# A Minibinder Along the Strand Edge of a Secretin/TonB Short N-Terminal Domain

The starting design is a 79-residue minibinder that lays its first strand alongside a strand of the target and rests a helix on the neighboring surface. That target is a Secretin/TonB short N-terminal domain-containing protein from Pseudomonadota. Every structure and outcome here is a computed prediction; no binding has been measured.

Target sequence: MPFAVSRACRVTALLTSALLLPAAANAACQHQTVKYDYAPQRLDQAVQDLAHRSGCFVQVDPSLLENKQGAAVHGRYRPLPALTHLLRSTDLKAIKTRDGLAIIRNGPPQP

Starting design: QNRFIIFPPADARSPREIEEAIRRNLAFLFGVRRVRMRRVRRDGREVYLARFRRDGRDYRPEVYFEDDGGNSFLMMYIR

Co-folded model of the target and the binder:
Amino acid sequence: MPFAVSRACRVTALLTSALLLPAAANAACQHQTVKYDYAPQRLDQAVQDLAHRSGCFVQVDPSLLENKQGAAVHGRYRPLPALTHLLRSTDLKAIKTRDGLAIIRNGPPQP
Amino acid sequence: QNRFIIFPPADARSPREIEEAIRRNLAFLFGVRRVRMRRVRRDGREVYLARFRRDGRDYRPEVYFEDDGGNSFLMMYIR
């Protein structure tokens, strides 16, 4: 019965489509716009959440995140602008890598 | 710099995806494309062991999963 097989596949596909939404967000790192609603908070926590939501890997020397506060971020942003906004009150900047994001120091190294 | 954090996206990652993320990180940091890698368990934890050479130096990064309040990230130590 071709209809029975098609109907079972369609129902299964609909359920898996709901489960695929997070994976699709994952694949769209450089172009996906995501809504952010961050109050000022520990920078390391904010960056972790941003990586989770944006679908991007974010790499950083953890010493750069110590004792820093992320700026508030409100609105819909692509991943790089979102991270740039988060870092605006710090001595750090966001850069795009081939397949993700990185955080580096914005100025010369401190003695 | 002797260590780096890699924050992953929210979904579960297969070992293959984690290895590829580590390779991309090392390509960004060191410009290397040929990285030998294997996965082992140490003290009940998954560890990714990488090896490559650059400018006559031998590098052996070790990458661990870390858990902080239910979210995981990768900590890479460059040795």

Binder Ile5 and Phe7 form backbone hydrogen bonds with target Val60 and Val58, respectively. The following loop passes over target Phe57 and His52. From the binder's helix, Arg24 makes a salt bridge with target Asp99, and Phe28 covers a patch around target Ile95.

## The paired strand and its surroundings

What happens with R3G, when binder Arg3 only grazes target Asp61 and Pro62? Predicted affinity is lower, and the binder has no reliable placement. Glycine's flexibility may loosen the strand. The starting design remains the parent, the best design so far, on which each new one is built.

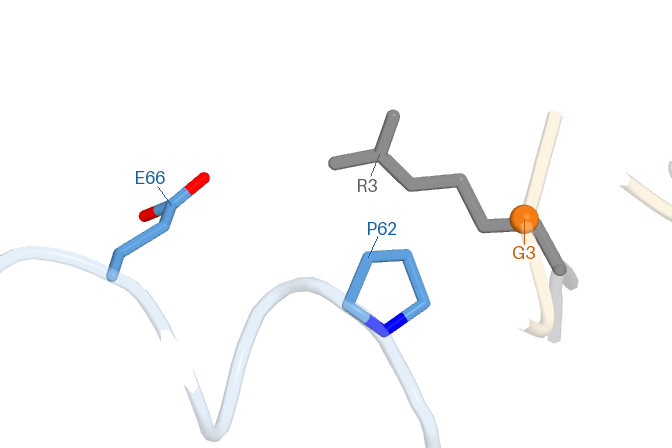
R3G is overlaid on the parent's pose near target Pro62 and Glu66, with the old side chain gray, the new residue orange and the target's residues blue. Only one of the repeated predictions is pictured each time, with dashes for its possible hydrogen bonds; the text counts only contacts that most of the models share.

Binder Ile6 rests against target Phe57, so what does I6V do? The modelled interaction gets weaker, and its geometry becomes uncertain. Valine suits a strand, but being a carbon shorter it may cover the ring less well.

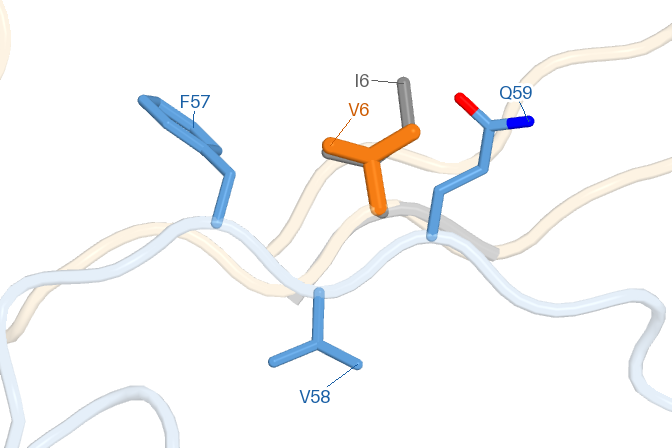
I6V is shown beside target Phe57, Val58 and Gln59.

And Q1N, where binder Gln1 has no lasting contact with the target? The predicted effect is positive, making this the new parent. Asn1 brushes target Asp61; the shorter amide may sit more comfortably there, though so light a contact explains little.

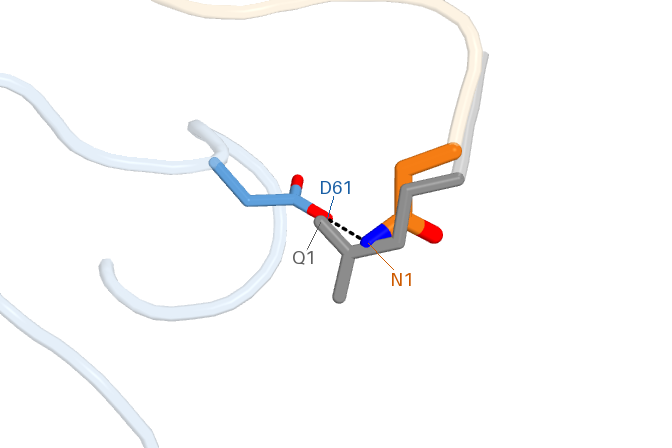
Q1N is shown with target Asp61.

Binder Pro9 lies on target Gly55, Cys56 and Phe57. How does P9S fare? Predicted affinity is much lower, with no dependable pose. Proline probably supplies both a rigid bend and a nonpolar surface, which serine lacks.

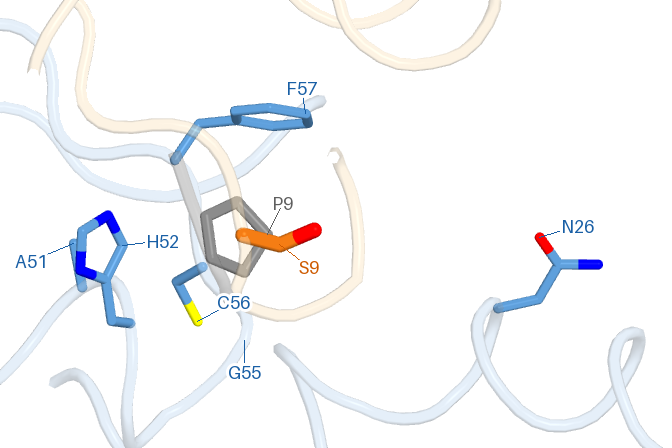
P9S appears among target His52, Gly55, Cys56 and Phe57.

What about F73R, on the binder's sixth strand, where Phe73 just reaches target Gln48? The modelled interaction gets far weaker, and the complex is poorly defined. That faint original contact does not account for so large a change.

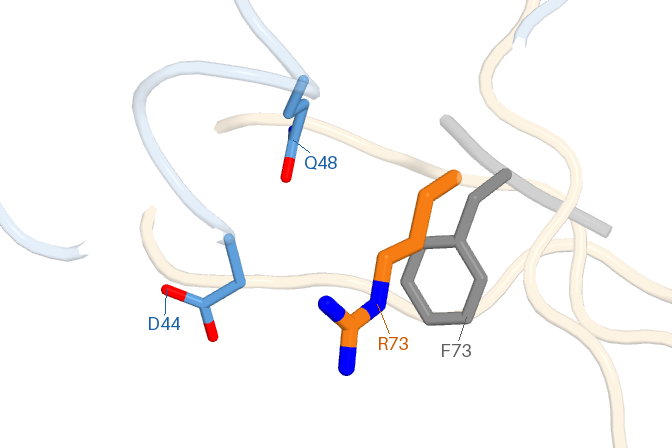
F73R is shown near target Asp44 and Gln48.

How does P9S/F30Y/M37L behave, replacing the proline over target Gly55, Cys56 and Phe57 along with two binder residues that make no steady contact? The predicted effect is strongly negative. Ser9 keeps only target Gly55, while Tyr30 and Leu37 stay off the interface. Binder Met75 picks up target Pro62, but binder Ala10 loses its backbone bond to target His52. Given its effect alone, P9S may be enough to explain this.

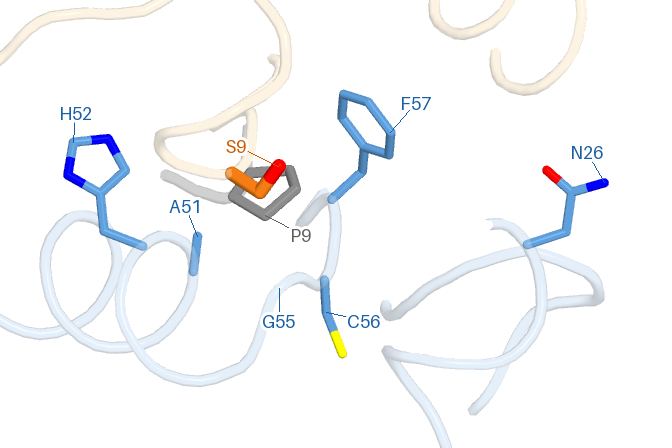
The P9S mutation of this design is shown with target His52, Gly55, Cys56 and Phe57.

Binder Phe7 nestles among target Val47, Gln48, Val58, Val60 and Leu65. What follows from F7V? Predicted affinity is far lower, and no convincing arrangement emerges. Valine is likely too small to fill this mostly hydrophobic pocket.

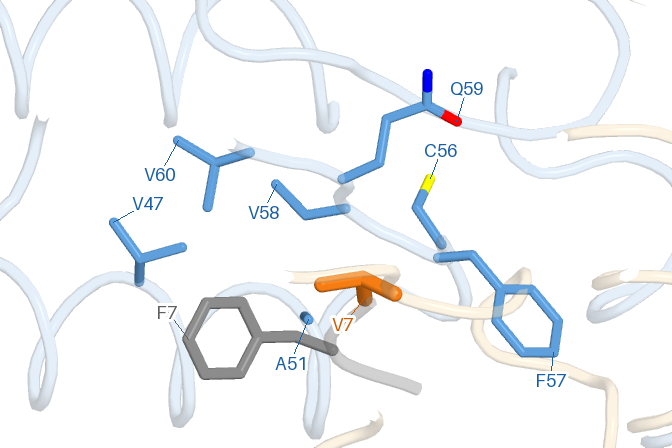
F7V is laid onto the parent's pose beside target Val47, Val58 and Val60.

What of N1E/R3I/F7H, which changes that pocket residue together with binder Asn1 and Arg3, both in light contact with target Asp61? The modelled interaction is much weaker, leaving the binder's position in doubt. Histidine may be too polar for the pocket, and glutamate may repel target Asp61, but the effects cannot be separated.

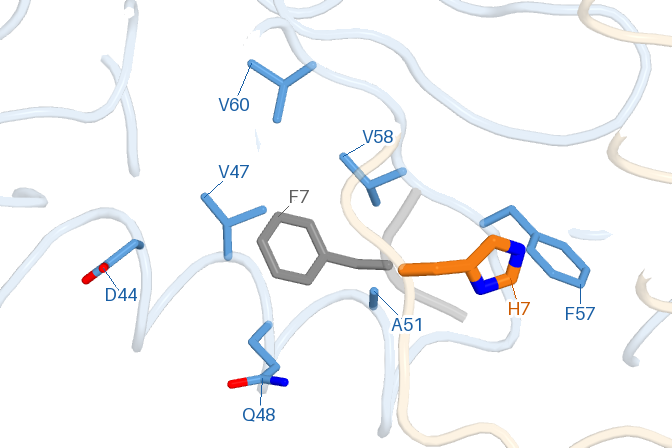
F7H is overlaid on the parent's pose near target Val47, Gln48, Val58 and Val60.

## The helix and the sixth strand

Binder Ala10 bonds to the backbone of target His52, Arg24 pairs with target Asp99, and Asn25 hydrogen-bonds to target Gln59. Where does A10V/R24E/N25A lead? To much lower predicted affinity, without a trustworthy pose. Placing an acid opposite target Asp99 is a plausible cause, although no mutation is isolated here.

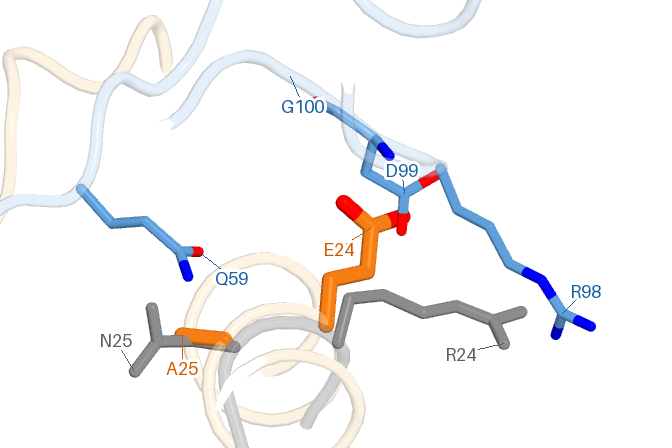
R24E and N25A are laid onto the parent's pose near target Gln59, Arg98 and Asp99.

What if N25Y alone replaces the amide bonded to target Gln59? The predicted effect is negative. Tyr25 still touches that glutamine but forms no hydrogen bond. Binder Ile6 gains contact with target Gln59, while binder Phe28 loses it and target Ala102, suggesting that the bulky ring shifts the helix.

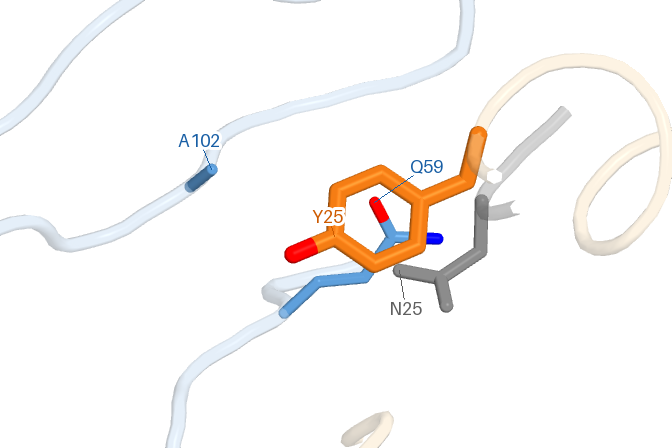
N25Y is shown with target Gln59 and Ala102.

Binder Glu20 has no consistent partner on the target. What does reversing its charge with E20R do? The modelled interaction gets stronger, and the mutation is carried forward. Arg20 forms a salt bridge with target Asp99 and a hydrogen bond with target Asn26. A long, positive side chain probably suits this acidic spot.

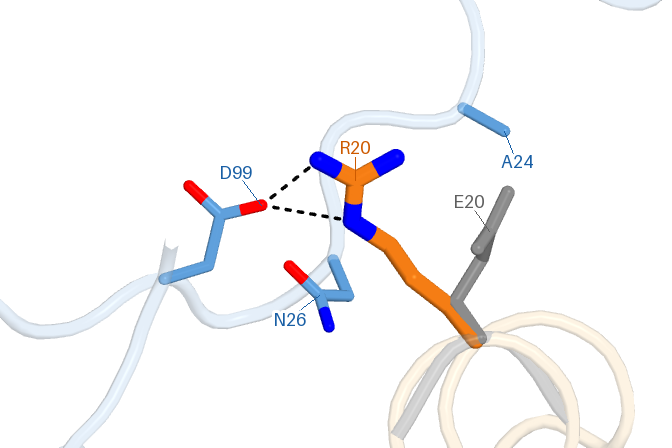
E20R is shown near target Asn26 and Asp99, with the parent laid onto the new pose.

Binder Asn71 leans on target Gln48, so how does N71R compare? Predicted affinity is higher, and this design becomes the parent. Arg71 adds a backbone hydrogen bond to target Gln48, contact with target His52 and a salt bridge with target Asp49. Reach and complementary charge are the likely reasons.

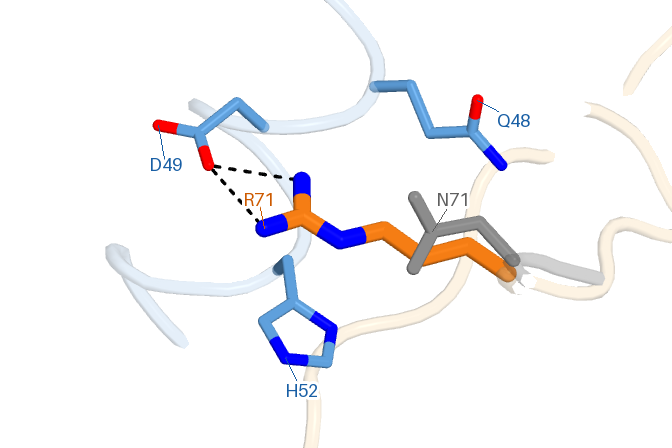
N71R appears beside target Gln48, Asp49 and His52.

What comes of F73S, which removes the ring that skims target Gln48? The predicted effect is sharply negative. Ser73 makes no steady contact, although binder Phe7 gains packing with target Val58 and binder Arg71 a hydrogen bond to target Gln48. The contacts leave this result unexplained.

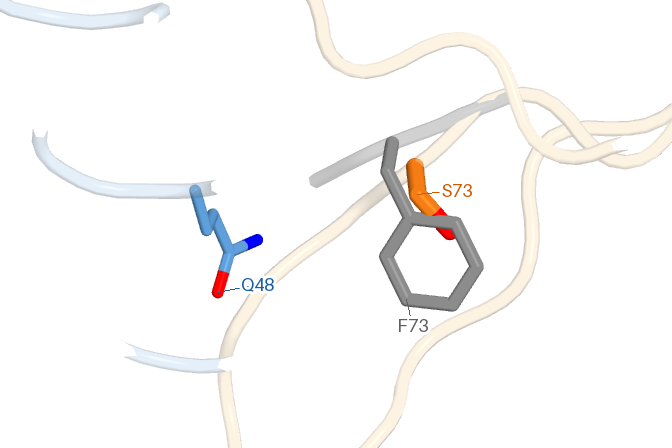
F73S is shown with target Gln48.

Binder Ile18 grazes target Phe57, Asn25 bonds to target Gln59, and Phe73 skims target Gln48. What does I18L/N25A/F73S do? The modelled interaction gets much stronger, and all three mutations enter the parent. Each new residue only brushes its predecessor's partner. Elsewhere, binder Arg3 gains a salt bridge with target Glu66, and binder Phe4 settles onto target Gln59 and Val60, while binder Phe7 loses contact with that valine.

A smaller residue at binder position 25 may let the strand reseat, but no single mutation can take the credit. Since F73S alone has a strongly negative predicted effect on the same parent, a mutation's solo result is an unsafe guide to a combination.

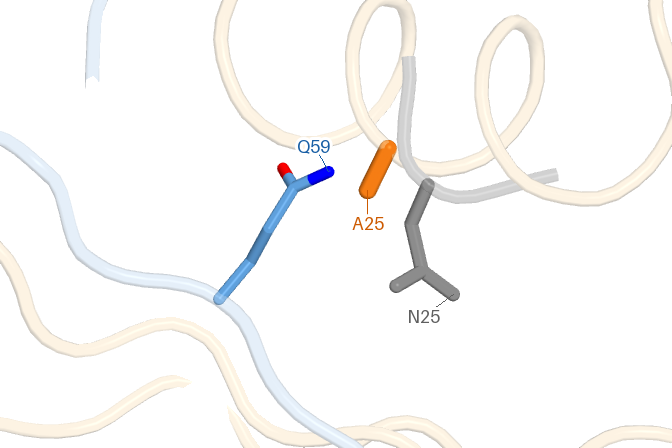
The N25A mutation of this design is shown with target Gln59.

## Around target Gln59 and Phe57

With binder Phe4 now lying across target Gln59, Val60 and Asp61, what is the effect of F4W? Predicted affinity is far lower. Trp4 keeps target Gln59 and Val60 but not Asp61. Binder Ala10 loses its backbone bond to target His52, Ala12 leaves target Phe57, and Phe28 leaves target Thr97. The larger ring may tilt the whole binder.

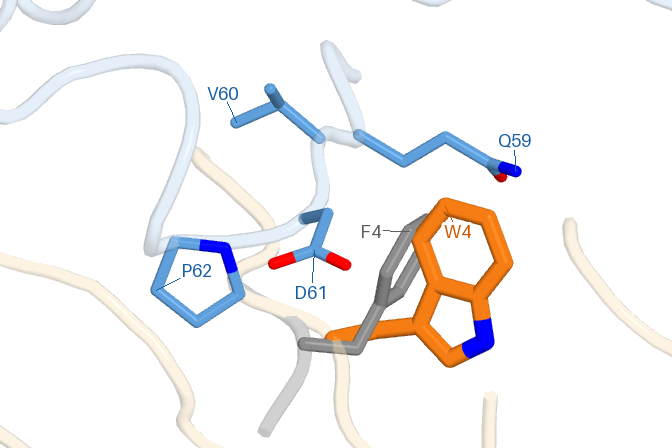
F4W is shown against target Gln59, Val60, Asp61 and Pro62.

And A25H, where binder Ala25 scarcely meets target Gln59? The modelled interaction weakens greatly. His25 lies against target Phe57, binder Phe4 and Ile5 lose their packing with target Val60, and the salt bridge from binder Arg3 to target Glu66 breaks. As with tyrosine, a ring here seems to crowd the interface.

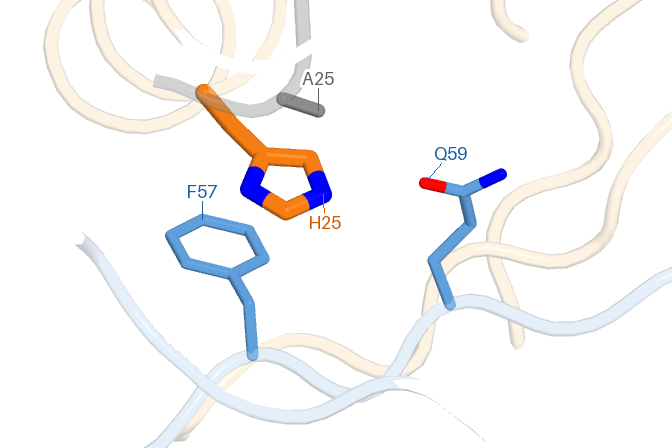
A25H is shown near target Phe57 and Gln59, with the parent laid onto the new pose.

Binder Pro8 sits on target Phe57. How does P8E turn out? The predicted effect is large and negative. Glu8 still meets the ring, and binder Phe7 regains target Val60, but binder Ile5 stops packing there. Hydrogen bonds from binder Asn1 to target Asp61 and binder Gly70 to target His52 disappear. Proline's stiffness probably helps align these distant contacts.

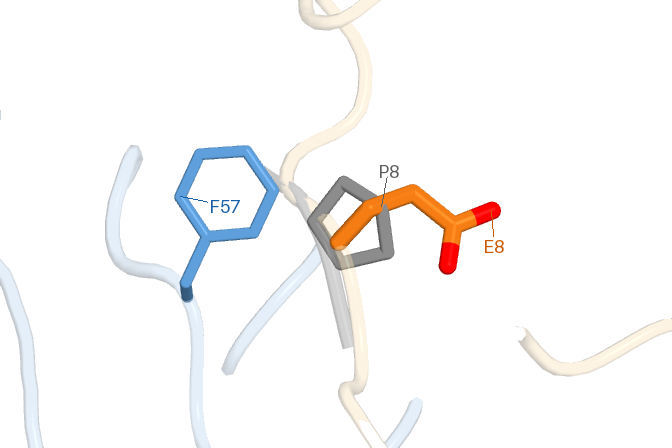
P8E is shown beside target Phe57.

What does P9S do in this parent, where binder Pro9 still covers target Gly55, Cys56 and Phe57? Predicted affinity is again much lower. Ser9 merely grazes target His52. Binder Asn1 loses its bond to target Asp61, and binder Arg3 and Arg24 lose their salt bridges. The loop's shape appears to matter across the interface.

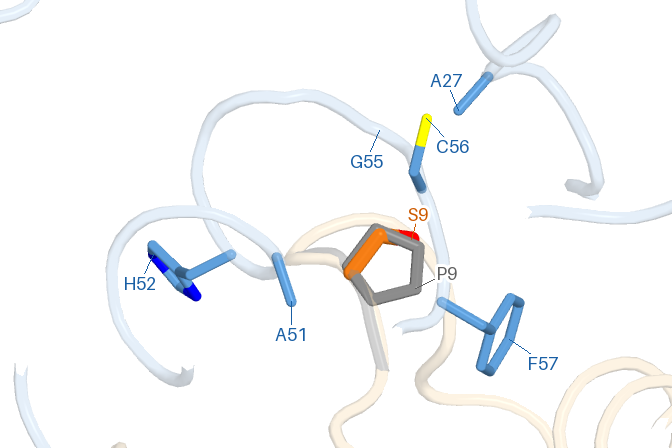
P9S is shown near target Ala51, His52, Gly55, Cys56 and Phe57.

## The whole interface

The best design carries Q1N/I18L/E20R/N25A/N71R/F73S. Its interface is modelled with confidence, and its predicted affinity is far higher than that of the starting design.

Final design: NNRFIIFPPADARSPRELERAIRRALAFLFGVRRVRMRRVRRDGREVYLARFRRDGRDYRPEVYFEDDGGRSSLMMYIR

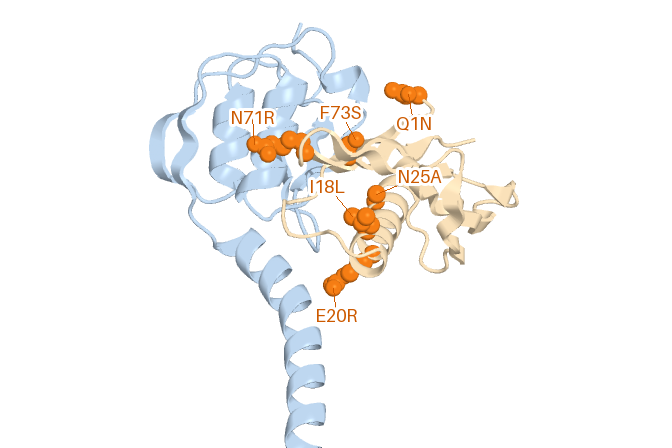
The final complex shows the target in pale blue and the binder in pale orange, with side chains that differ from the start as orange spheres.

So what does this target want? The predictions favor a strand paired with the backbone of target Val58 and Val60, with binder Phe7 in the hydrophobic pocket, Phe4 along the target strand and Ile6 against target Phe57. They favor a rigid loop built on binder Pro8 and Pro9, with Ala10 bonded to target His52. Around that core, binder Phe28 covers the patch at target Ile95, arginines at binder positions 20 and 24 meet target Asp99, and another at 71 meets target Asp49. A small side chain appears to suit binder position 25.

On the binder, the predictions argue against glycine at 3, tryptophan at 4, smaller side chains at 6 or 7, polar replacements for the loop prolines, and rings at 25. Position 73 calls for caution: both single mutations there sharply lower predicted affinity, and serine is accommodated only alongside I18L/N25A.